The binder covers a patch of the HTH domain-containing protein from Holdemanella biformis made up of one face of a helix, the loop that follows it, and a short stretch of strand and loop beyond. The binder is a nanobody (VHH), numbered sequentially along its chain rather than by an antibody scheme. All structures and outcomes here are predictions, and none comes from a binding measurement.

Target sequence: MSISYTLDKRCTEILNIVMYTTGYLKVQDLADDLEVSKRSVYYDISKINEWLVDNNIDPIIQERGKGIILHKEQVQAIQKTLNKKKMKVYLSLHLKKDNVLKSVL

Starting nanobody: DVQLVESGGGLVQPGGSLRLSCAASESIFRGKAMAWYRQGPGEQRELVAVINSNDKPFYADSVKGRFTISRDNAKNMVYLLMSNLRPEDTAVYYCNRIPSEPWGQGTQVTVSS

The two are predicted to dock like this:
């Protein structure tokens, strides 16, 4: 029983940003980049975390004062899950608004 | 039936233990990952622990080895056993499902020397 065959567009954008950012990412920076409130970003993180734990992957790491991060092992597990579910295509399609992503990467 | 009630908080010295309880409605609880969050003064709510629908637990690095999340599916209850508490664990603790619903009142945990 899974809603994990796709994440919505904004969740997909956030997940990709976190996967390919080196080091911690501030939630305020995500909110600014996506032009939404921090509350909206935290809600999206909770949706991503449901998807992660349903696939037996540790949730996004949040550390006070530093922000959020995914470690290499988590990223690898996510990529394997996405490949298996053909999520690679969906993720690619949802990253069309990616000028902000270039500034983060 | 969207109610979440946290309890079991209190004042404790460093190194002490507390057990938090969360009563959730069946509509919130059944089939869902459940989680504990905490919010310190002036801070955003942060995820502390998750227990997924298959009863597998996950922990923030800051609490790993010290906290234990569990669930009682027959009673729609979630628990957080906190051991070896530190001043930085001081916060209001909230339970919720994932993805989150409106929050309950939370339960205050204060770790003070």
């Amino acid at each position: 029983m899974s809603i994990s065959y796709t994440l919505d567009k904004r969740c997909t954008e956030i997940l990709n940003i976190v996967m390919y950012t080196t080091g911690y990412l501030k939630v305020q920076d995500l909110a600014d980049d996506l032009e939404v409130s921090k509350r909206s970003v935290y809600y999206d993180i909770s949706k991503i975390n449901e998807w992660l734990v349903d696939n037996n992957i540790d949730p996004i790491i949040q550390e006070r004062g530093k922000g959020i991060i995914l470690h290499k092992e988590q990223v690898q597990a996510i990529q394997k899950t996405l490949n298996k579910k053909k999520m690679k295509v969906y993720l690619s399609l949802h990253l069309k608004k990616d000028n902000v992503l270039k500034s983060v990467l | 039936d969207v109610q979440l009630v946290e309890s079991g908080g209190g004042l404790v010295q460093p190194g002490g233990s507390l057990r938090l309880s969360c009563a959730a409605s069946e509509s919130i609880f059944r089939g869902k990952a459940m989680a504990w969050y905490r919010q310190g003064p002036g801070e955003q709510r942060e995820l502390v622990a998750v227990i997924n629908s298959n009863d597998k637990p996950f922990y923030a690095d800051s609490v790993k080895g010290r906290f234990t999340i569990s669930r009682d599916n027959a009673k729609n209850m979630v628990y957080l056993l906190m051991s070896n508490l530190r001043p930085e664990d001081t916060a209001v603790y909230y339970c919720n499902r994932i993805p989150s619903e409106p929050w309950g009142q939370g339960t205050q945990v204060t770790v003070s020397s």

At the start, the nanobody's CDR3 lies along the target helix from Y43 to E50, and its CDR2 covers target V53 and the loop from N56 to P59. Binder K32 in CDR1 forms a salt bridge with target E50, and framework residues reach target Y42, P59, Q62 and R64. Every substitution is made in the nanobody, on the best design so far, called the reference.

## Design 1: A33S

Binder A33, in CDR1, only grazes target V53. The A33S variant is predicted to bind about as well as the starting nanobody, which remains the reference. The serine brushes target V53 and D54. There seems to be room for a hydroxyl, but such light contact adds little.

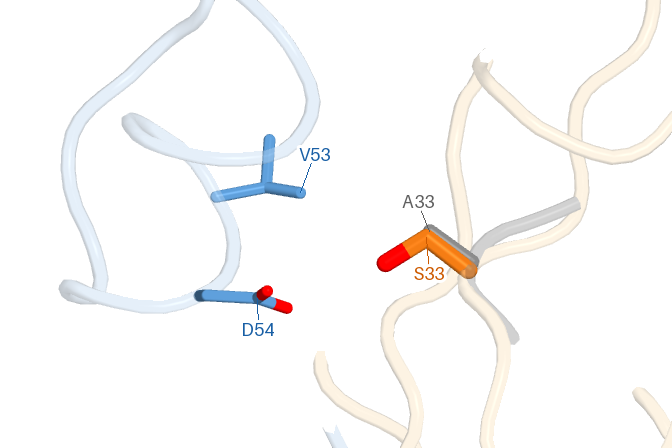
A33S beside target V53 and D54, with the old side chain in gray, the new one in orange and target residues in blue. Here and below, any dashes link polar atoms that lie close in one sampled model; the text counts only contacts that most of the models share.

## Design 2: I98L

Binder I98, in CDR3, rests against target S46, N49 and E50. Predicted affinity for the I98L variant goes up, and it becomes the reference.

Leucine touches the same residues, while neighbouring binder P99 loses its contact with target E50, so the contacts alone do not explain the gain. Leucine is as large and hydrophobic as isoleucine but branches farther from the backbone, which may fit the helix surface better.

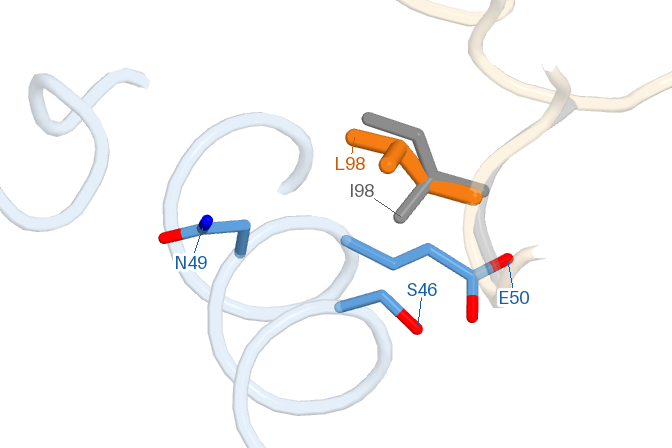
I98L with target S46, N49 and E50.

## Design 3: R30S

Binder R30, in CDR1, makes no lasting contact with the target. Following R30S, the modelled complex is much less stable, and the nanobody cannot be placed reliably. No lost contact accounts for this. The arginine might support the shape of CDR1 or supply useful charge from a distance. The substitution is dropped.

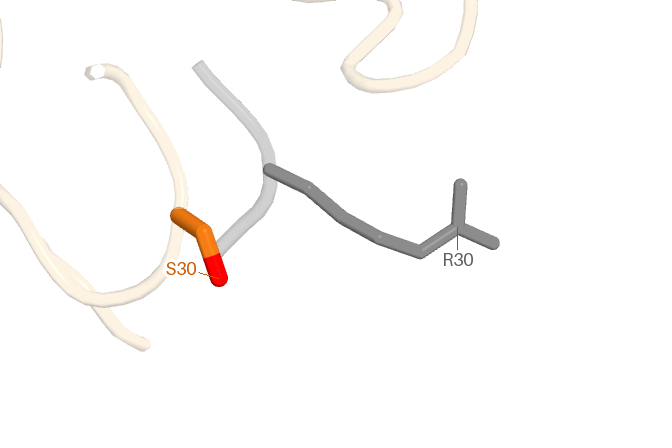
R30S, with no target residue near enough to be drawn.

## Design 4: F58K

Binder F58, in CDR2, lies across target V53, N56, I57, D58 and P59. The F58K form is predicted to perform far worse than the reference, with no dependable binding arrangement, and is discarded. Lysine could in principle pair with target D58, but a thin, charged chain is probably a poor replacement for a flat ring covering valine, proline and the loop between them.

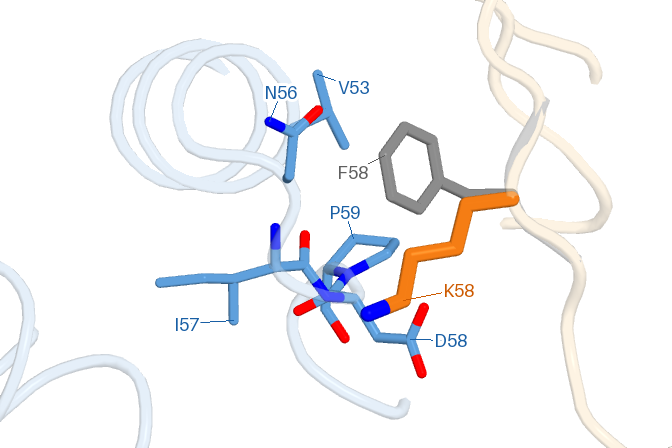
F58K laid onto the earlier design's pose, with target V53 and N56 to P59.

## Design 5: K56N, F58M and P99Q

In the reference, binder K56 in CDR2 lightly touches target N56, binder F58 covers target V53 and the adjoining loop, and binder P99 in CDR3 sits against target Y43 and K47. The combined variant is predicted to bind far worse and is not kept.

Its position on the target is uncertain, and the blame cannot be assigned to one substitution. Replacing both the phenylalanine and proline rings with flexible chains is a plausible cause.

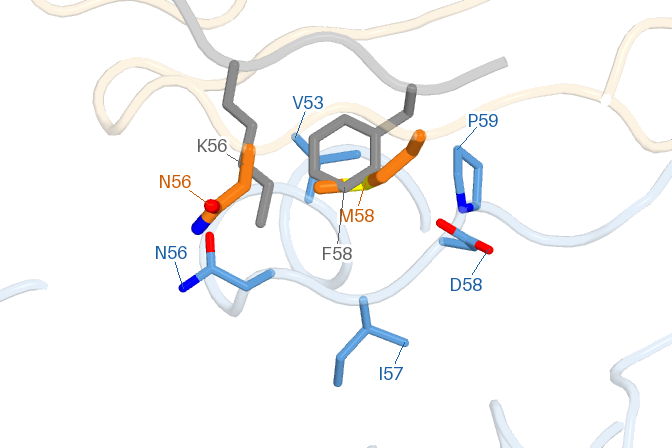
F58M and K56N with target V53 and N56 to P59.

## Design 6: I28F

Binder I28, in CDR1, has no consistent contact with the target. Predicted affinity for the I28F variant stays about the same, so the reference is unchanged. The phenylalanine also stays clear of the target. The salt bridge from binder K32 to target E50 disappears at no evident cost, suggesting that this charge pair contributes little.

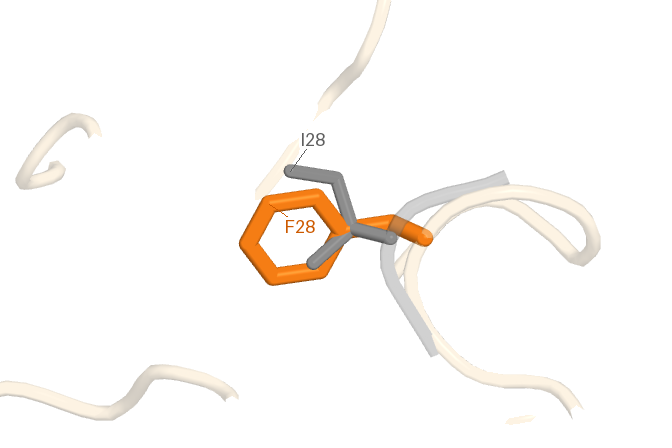
I28F, with no target residue within drawing range.

## Design 7: V50W

Binder V50, in CDR2, leans on target V53. Following V50W, the predicted complex is much less stable, and the substitution is rejected. No convincing placement emerges. The two valines make a compact hydrophobic contact, and a tryptophan is probably too bulky to let the surfaces close around it.

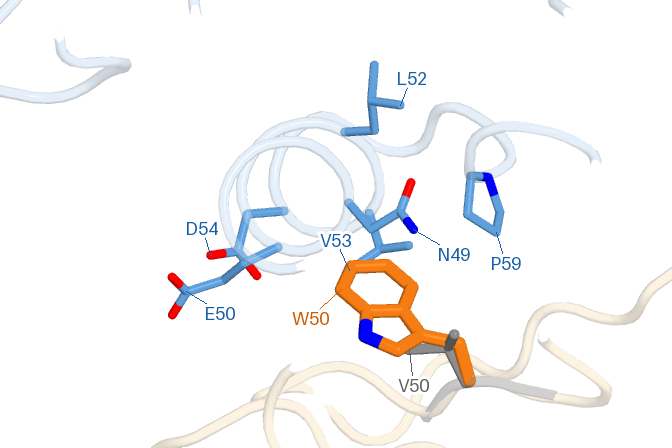
V50W laid onto the earlier design's pose, with target N49, E50, L52, V53, D54 and P59.

## Design 8: I28F, A33S and N54K

Binder I28 and binder N54, the latter in CDR2, make no regular target contact, while binder A33 grazes target V53. With all three substitutions, the nanobody is predicted to perform better than the reference and replaces it, carrying I98L along.

Binder F28 and K54 remain off the target, and S33 brushes target V53 and D54. Framework E43 gains a salt bridge with target R64, while binder K32 loses its bridge with target E50. I28F and A33S are each neutral alone, but N54K is never tested alone, so the gain belongs to the combination. The lysine might offer long-range attraction to acidic target residues such as D54, though no direct contact shows this.

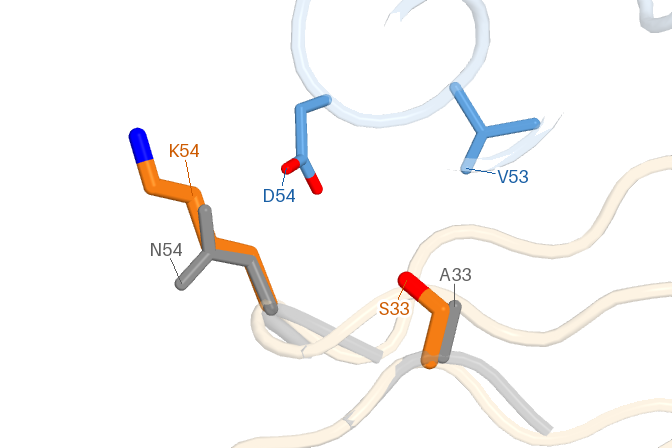
A33S and N54K with target V53 and D54.

## Design 9: F58N, L98H and S100Y

Binder F58 covers target V53 and the loop, and binder L98 now rests on target N49 and E50. Binder S100, in CDR3, makes a backbone hydrogen bond to target S46. This variant is predicted to bind far worse than the reference and is set aside.

It has no trustworthy bound arrangement. Two hydrophobic side chains become polar while a small one becomes large, and any of these changes could disrupt the fit.

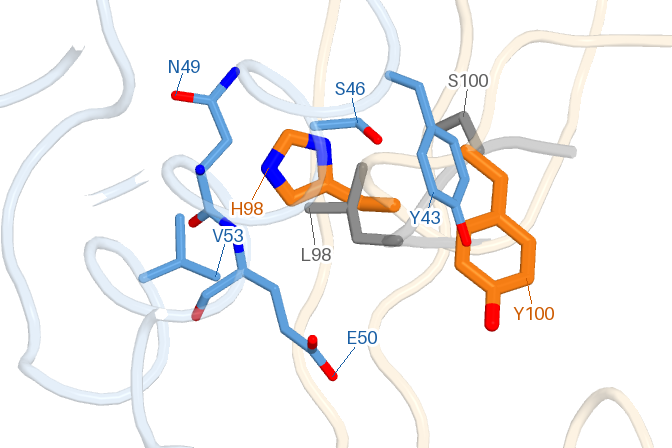
S100Y and L98H laid onto the earlier design's pose, with target Y43, S46, N49, E50 and V53.

## Design 10: S33L, S100L and E101D

Binder S33 brushes target V53 and D54, binder S100 hydrogen-bonds through the backbone to target S46, and binder E101 in CDR3 lies against target Y43. Predicted affinity for the combination falls sharply, and the reference stands.

The complex cannot be modelled with confidence. The leucines may crowd sites that held serines, and the shorter aspartate may fall short of the target tyrosine, but these effects cannot be separated.

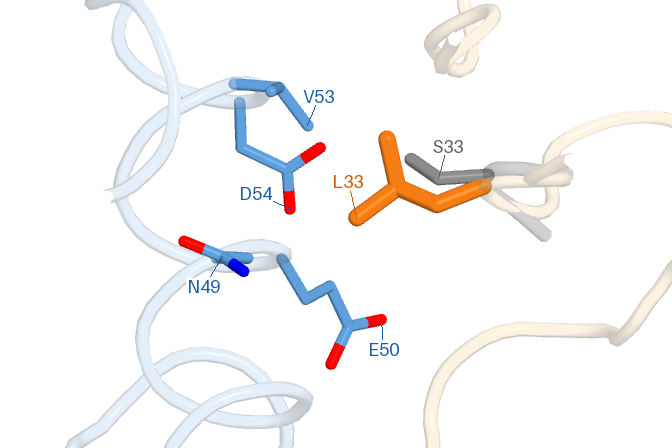
S33L laid onto the earlier design's pose, with target N49, E50, V53 and D54.

## Design 11: P99R

Binder P99 sits against target Y43 and K47. Following P99R, the modelled complex is much less stable, so proline is retained.

The arginine touches target K47 and E50 and forms a salt bridge with E50, but it leaves Y43. Binder S100 loses its backbone hydrogen bond to target S46, and framework E46 no longer nestles against target R64. Proline restricts the backbone and may hold CDR3 in shape, a role the new salt bridge apparently cannot make up for.

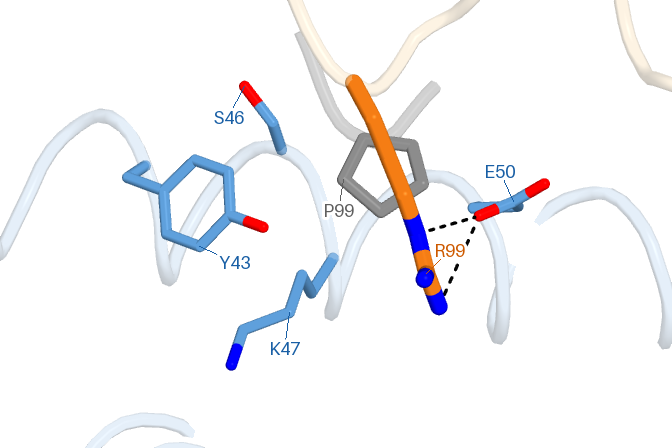
P99R with target Y43, S46, K47 and E50.

## Design 12: F58V

Binder F58 spans the target surface from V53 to P59. The F58V form is expected to perform far worse than the reference and is not adopted. Its placement is unreliable. Valine is hydrophobic but much shorter than phenylalanine, which suggests that this site needs reach and breadth as well as a nonpolar surface.

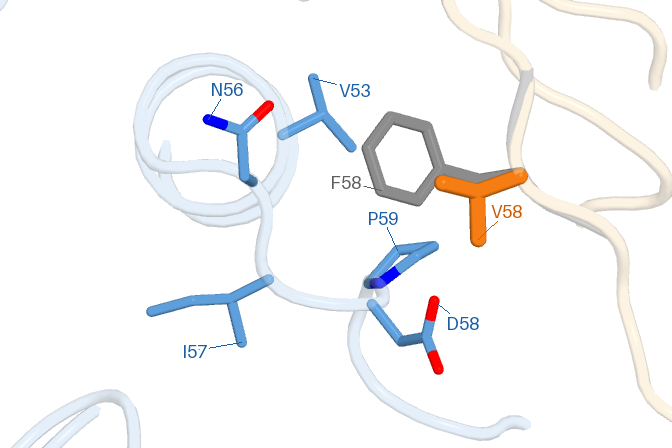
F58V laid onto the earlier design's pose, with target V53 and N56 to P59.

## Design 13: P99A

The ring of binder P99 meets target Y43 and K47. The P99A variant is predicted to bind far worse and is dropped.

Alanine still touches target K47 and makes a backbone hydrogen bond to target Y43. However, the bond from binder S100 to target S46 is lost, along with the packing of binder L98 on target N49 and of binder E46 on target R64. A small residue loses the same hydrogen bond as arginine does, pointing to the missing proline as the likely cause.

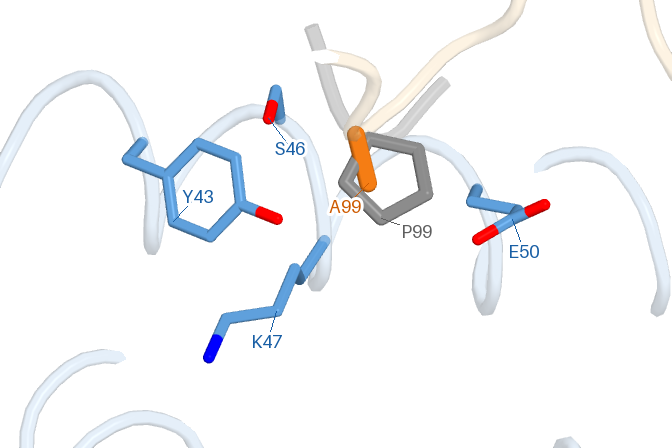
P99A with target Y43, S46, K47 and E50.

## Design 14: F58Y

The ring of binder F58 contacts target V53 and the loop from N56 to P59. Predicted affinity for the F58Y variant drops steeply, and phenylalanine stays.

Tyrosine keeps target V53, D58 and P59 but loses N56 and I57. The added hydroxyl may push the ring away from that part of the loop, so even an aromatic replacement seems to spoil a close fit.

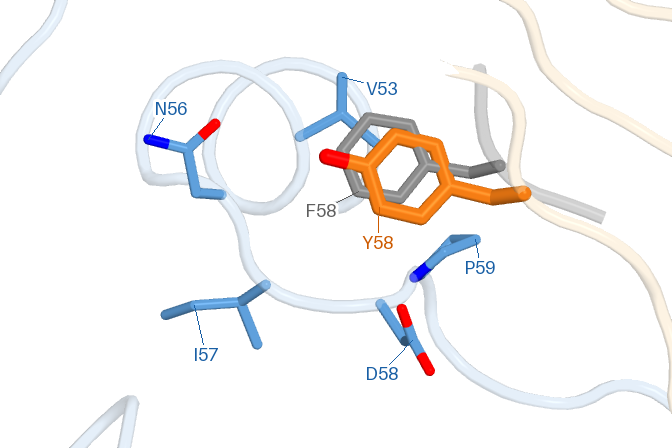
F58Y with target V53 and N56 to P59.

## Design 15: L98W

Binder L98 lies against target N49 and E50. Following L98W, the computed complex is much less stable, with no well-defined arrangement, and leucine is kept. This position accepts isoleucine and does better with leucine, so tryptophan probably exceeds the space available against the helix.

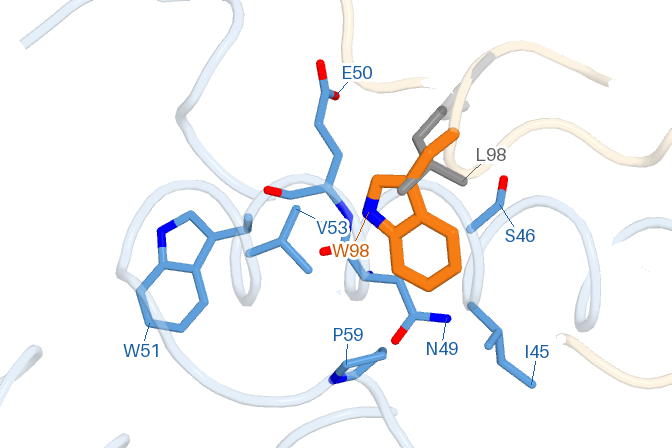
L98W laid onto the earlier design's pose, with target residues including S46, N49, E50 and V53.

## Design 16: S33Y

Binder S33 makes only glancing contact with target V53 and D54. The S33Y form is predicted to perform far worse than the reference and is discarded. Where it would sit on the target is unclear. Since alanine and serine are both tolerated, the light contact probably marks a narrow gap that cannot hold a ring.

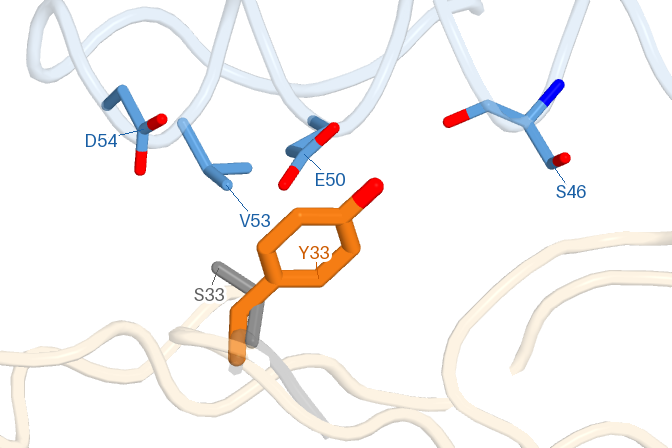
S33Y laid onto the earlier design's pose, with target S46, E50, V53 and D54.

## Design 17: P99Y

Binder P99 rests on target Y43 and K47. The P99Y variant is predicted to bind far worse, leaving the reference as it is.

Tyrosine spreads over target Y43, S46, K47 and E50, and binder L98 gains a backbone hydrogen bond to target S46. Yet binder S100 again loses its bond to S46, and binder E46 its packing against target R64. Binder D61 also comes near the like-charged target E63. Wider contact does not appear to compensate for losing the loop geometry that proline supports.

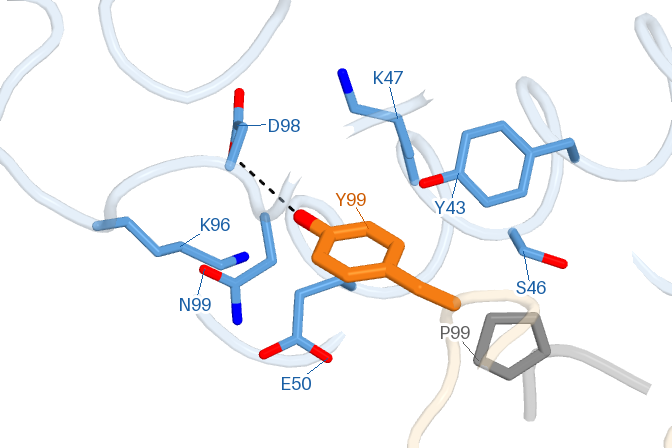
P99Y with target residues including Y43, S46, K47 and E50.

## What the target favors

The best overall is design 8, which carries I28F, A33S, N54K and I98L. Its interface is modelled with confidence, and it is predicted to bind far better than the starting nanobody.

Final sequence: DVQLVESGGGLVQPGGSLRLSCAASESFFRGKSMAWYRQGPGEQRELVAVINSKDKPFYADSVKGRFTISRDNAKNMVYLLMSNLRPEDTAVYYCNRLPSEPWGQGTQVTVSS

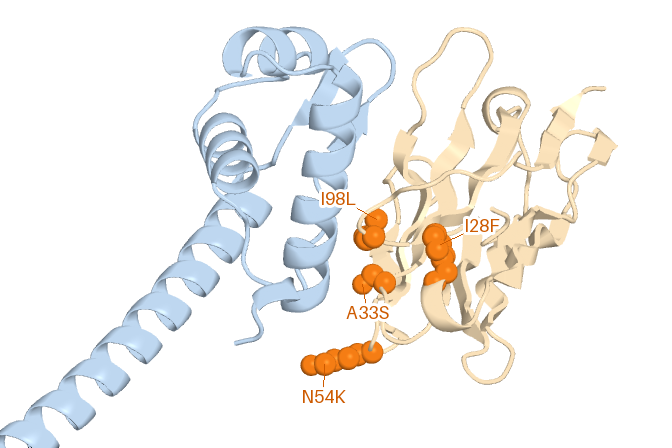
The whole final complex, with the target in pale blue, the binder in pale orange and side chains that differ from the start as orange spheres.

On target V53 and the following loop, the predictions favor phenylalanine at binder position 58, over lysine, valine and even tyrosine. Beside it, compact binder V50 meets target V53, and binder N52 hydrogen-bonds to that residue's backbone. Position 33 does best kept small, as alanine or serine.

Along the target helix, the predictions favor leucine at binder position 98 against N49 and E50, and proline at 99 against Y43 and K47. Every single replacement of that proline costs the backbone hydrogen bond from binder S100 to target S46. In the framework, binder E43 and E46 form salt bridges with target R64, although neither is tested by substitution.

The predictions argue against large aromatic side chains at binder positions 33, 50 and 98, and against trading P99 for extra contacts or a salt bridge. They also favor keeping binder R30, despite its lack of steady contact. On this surface, close fit and a preserved CDR3 shape appear to matter more than added bulk.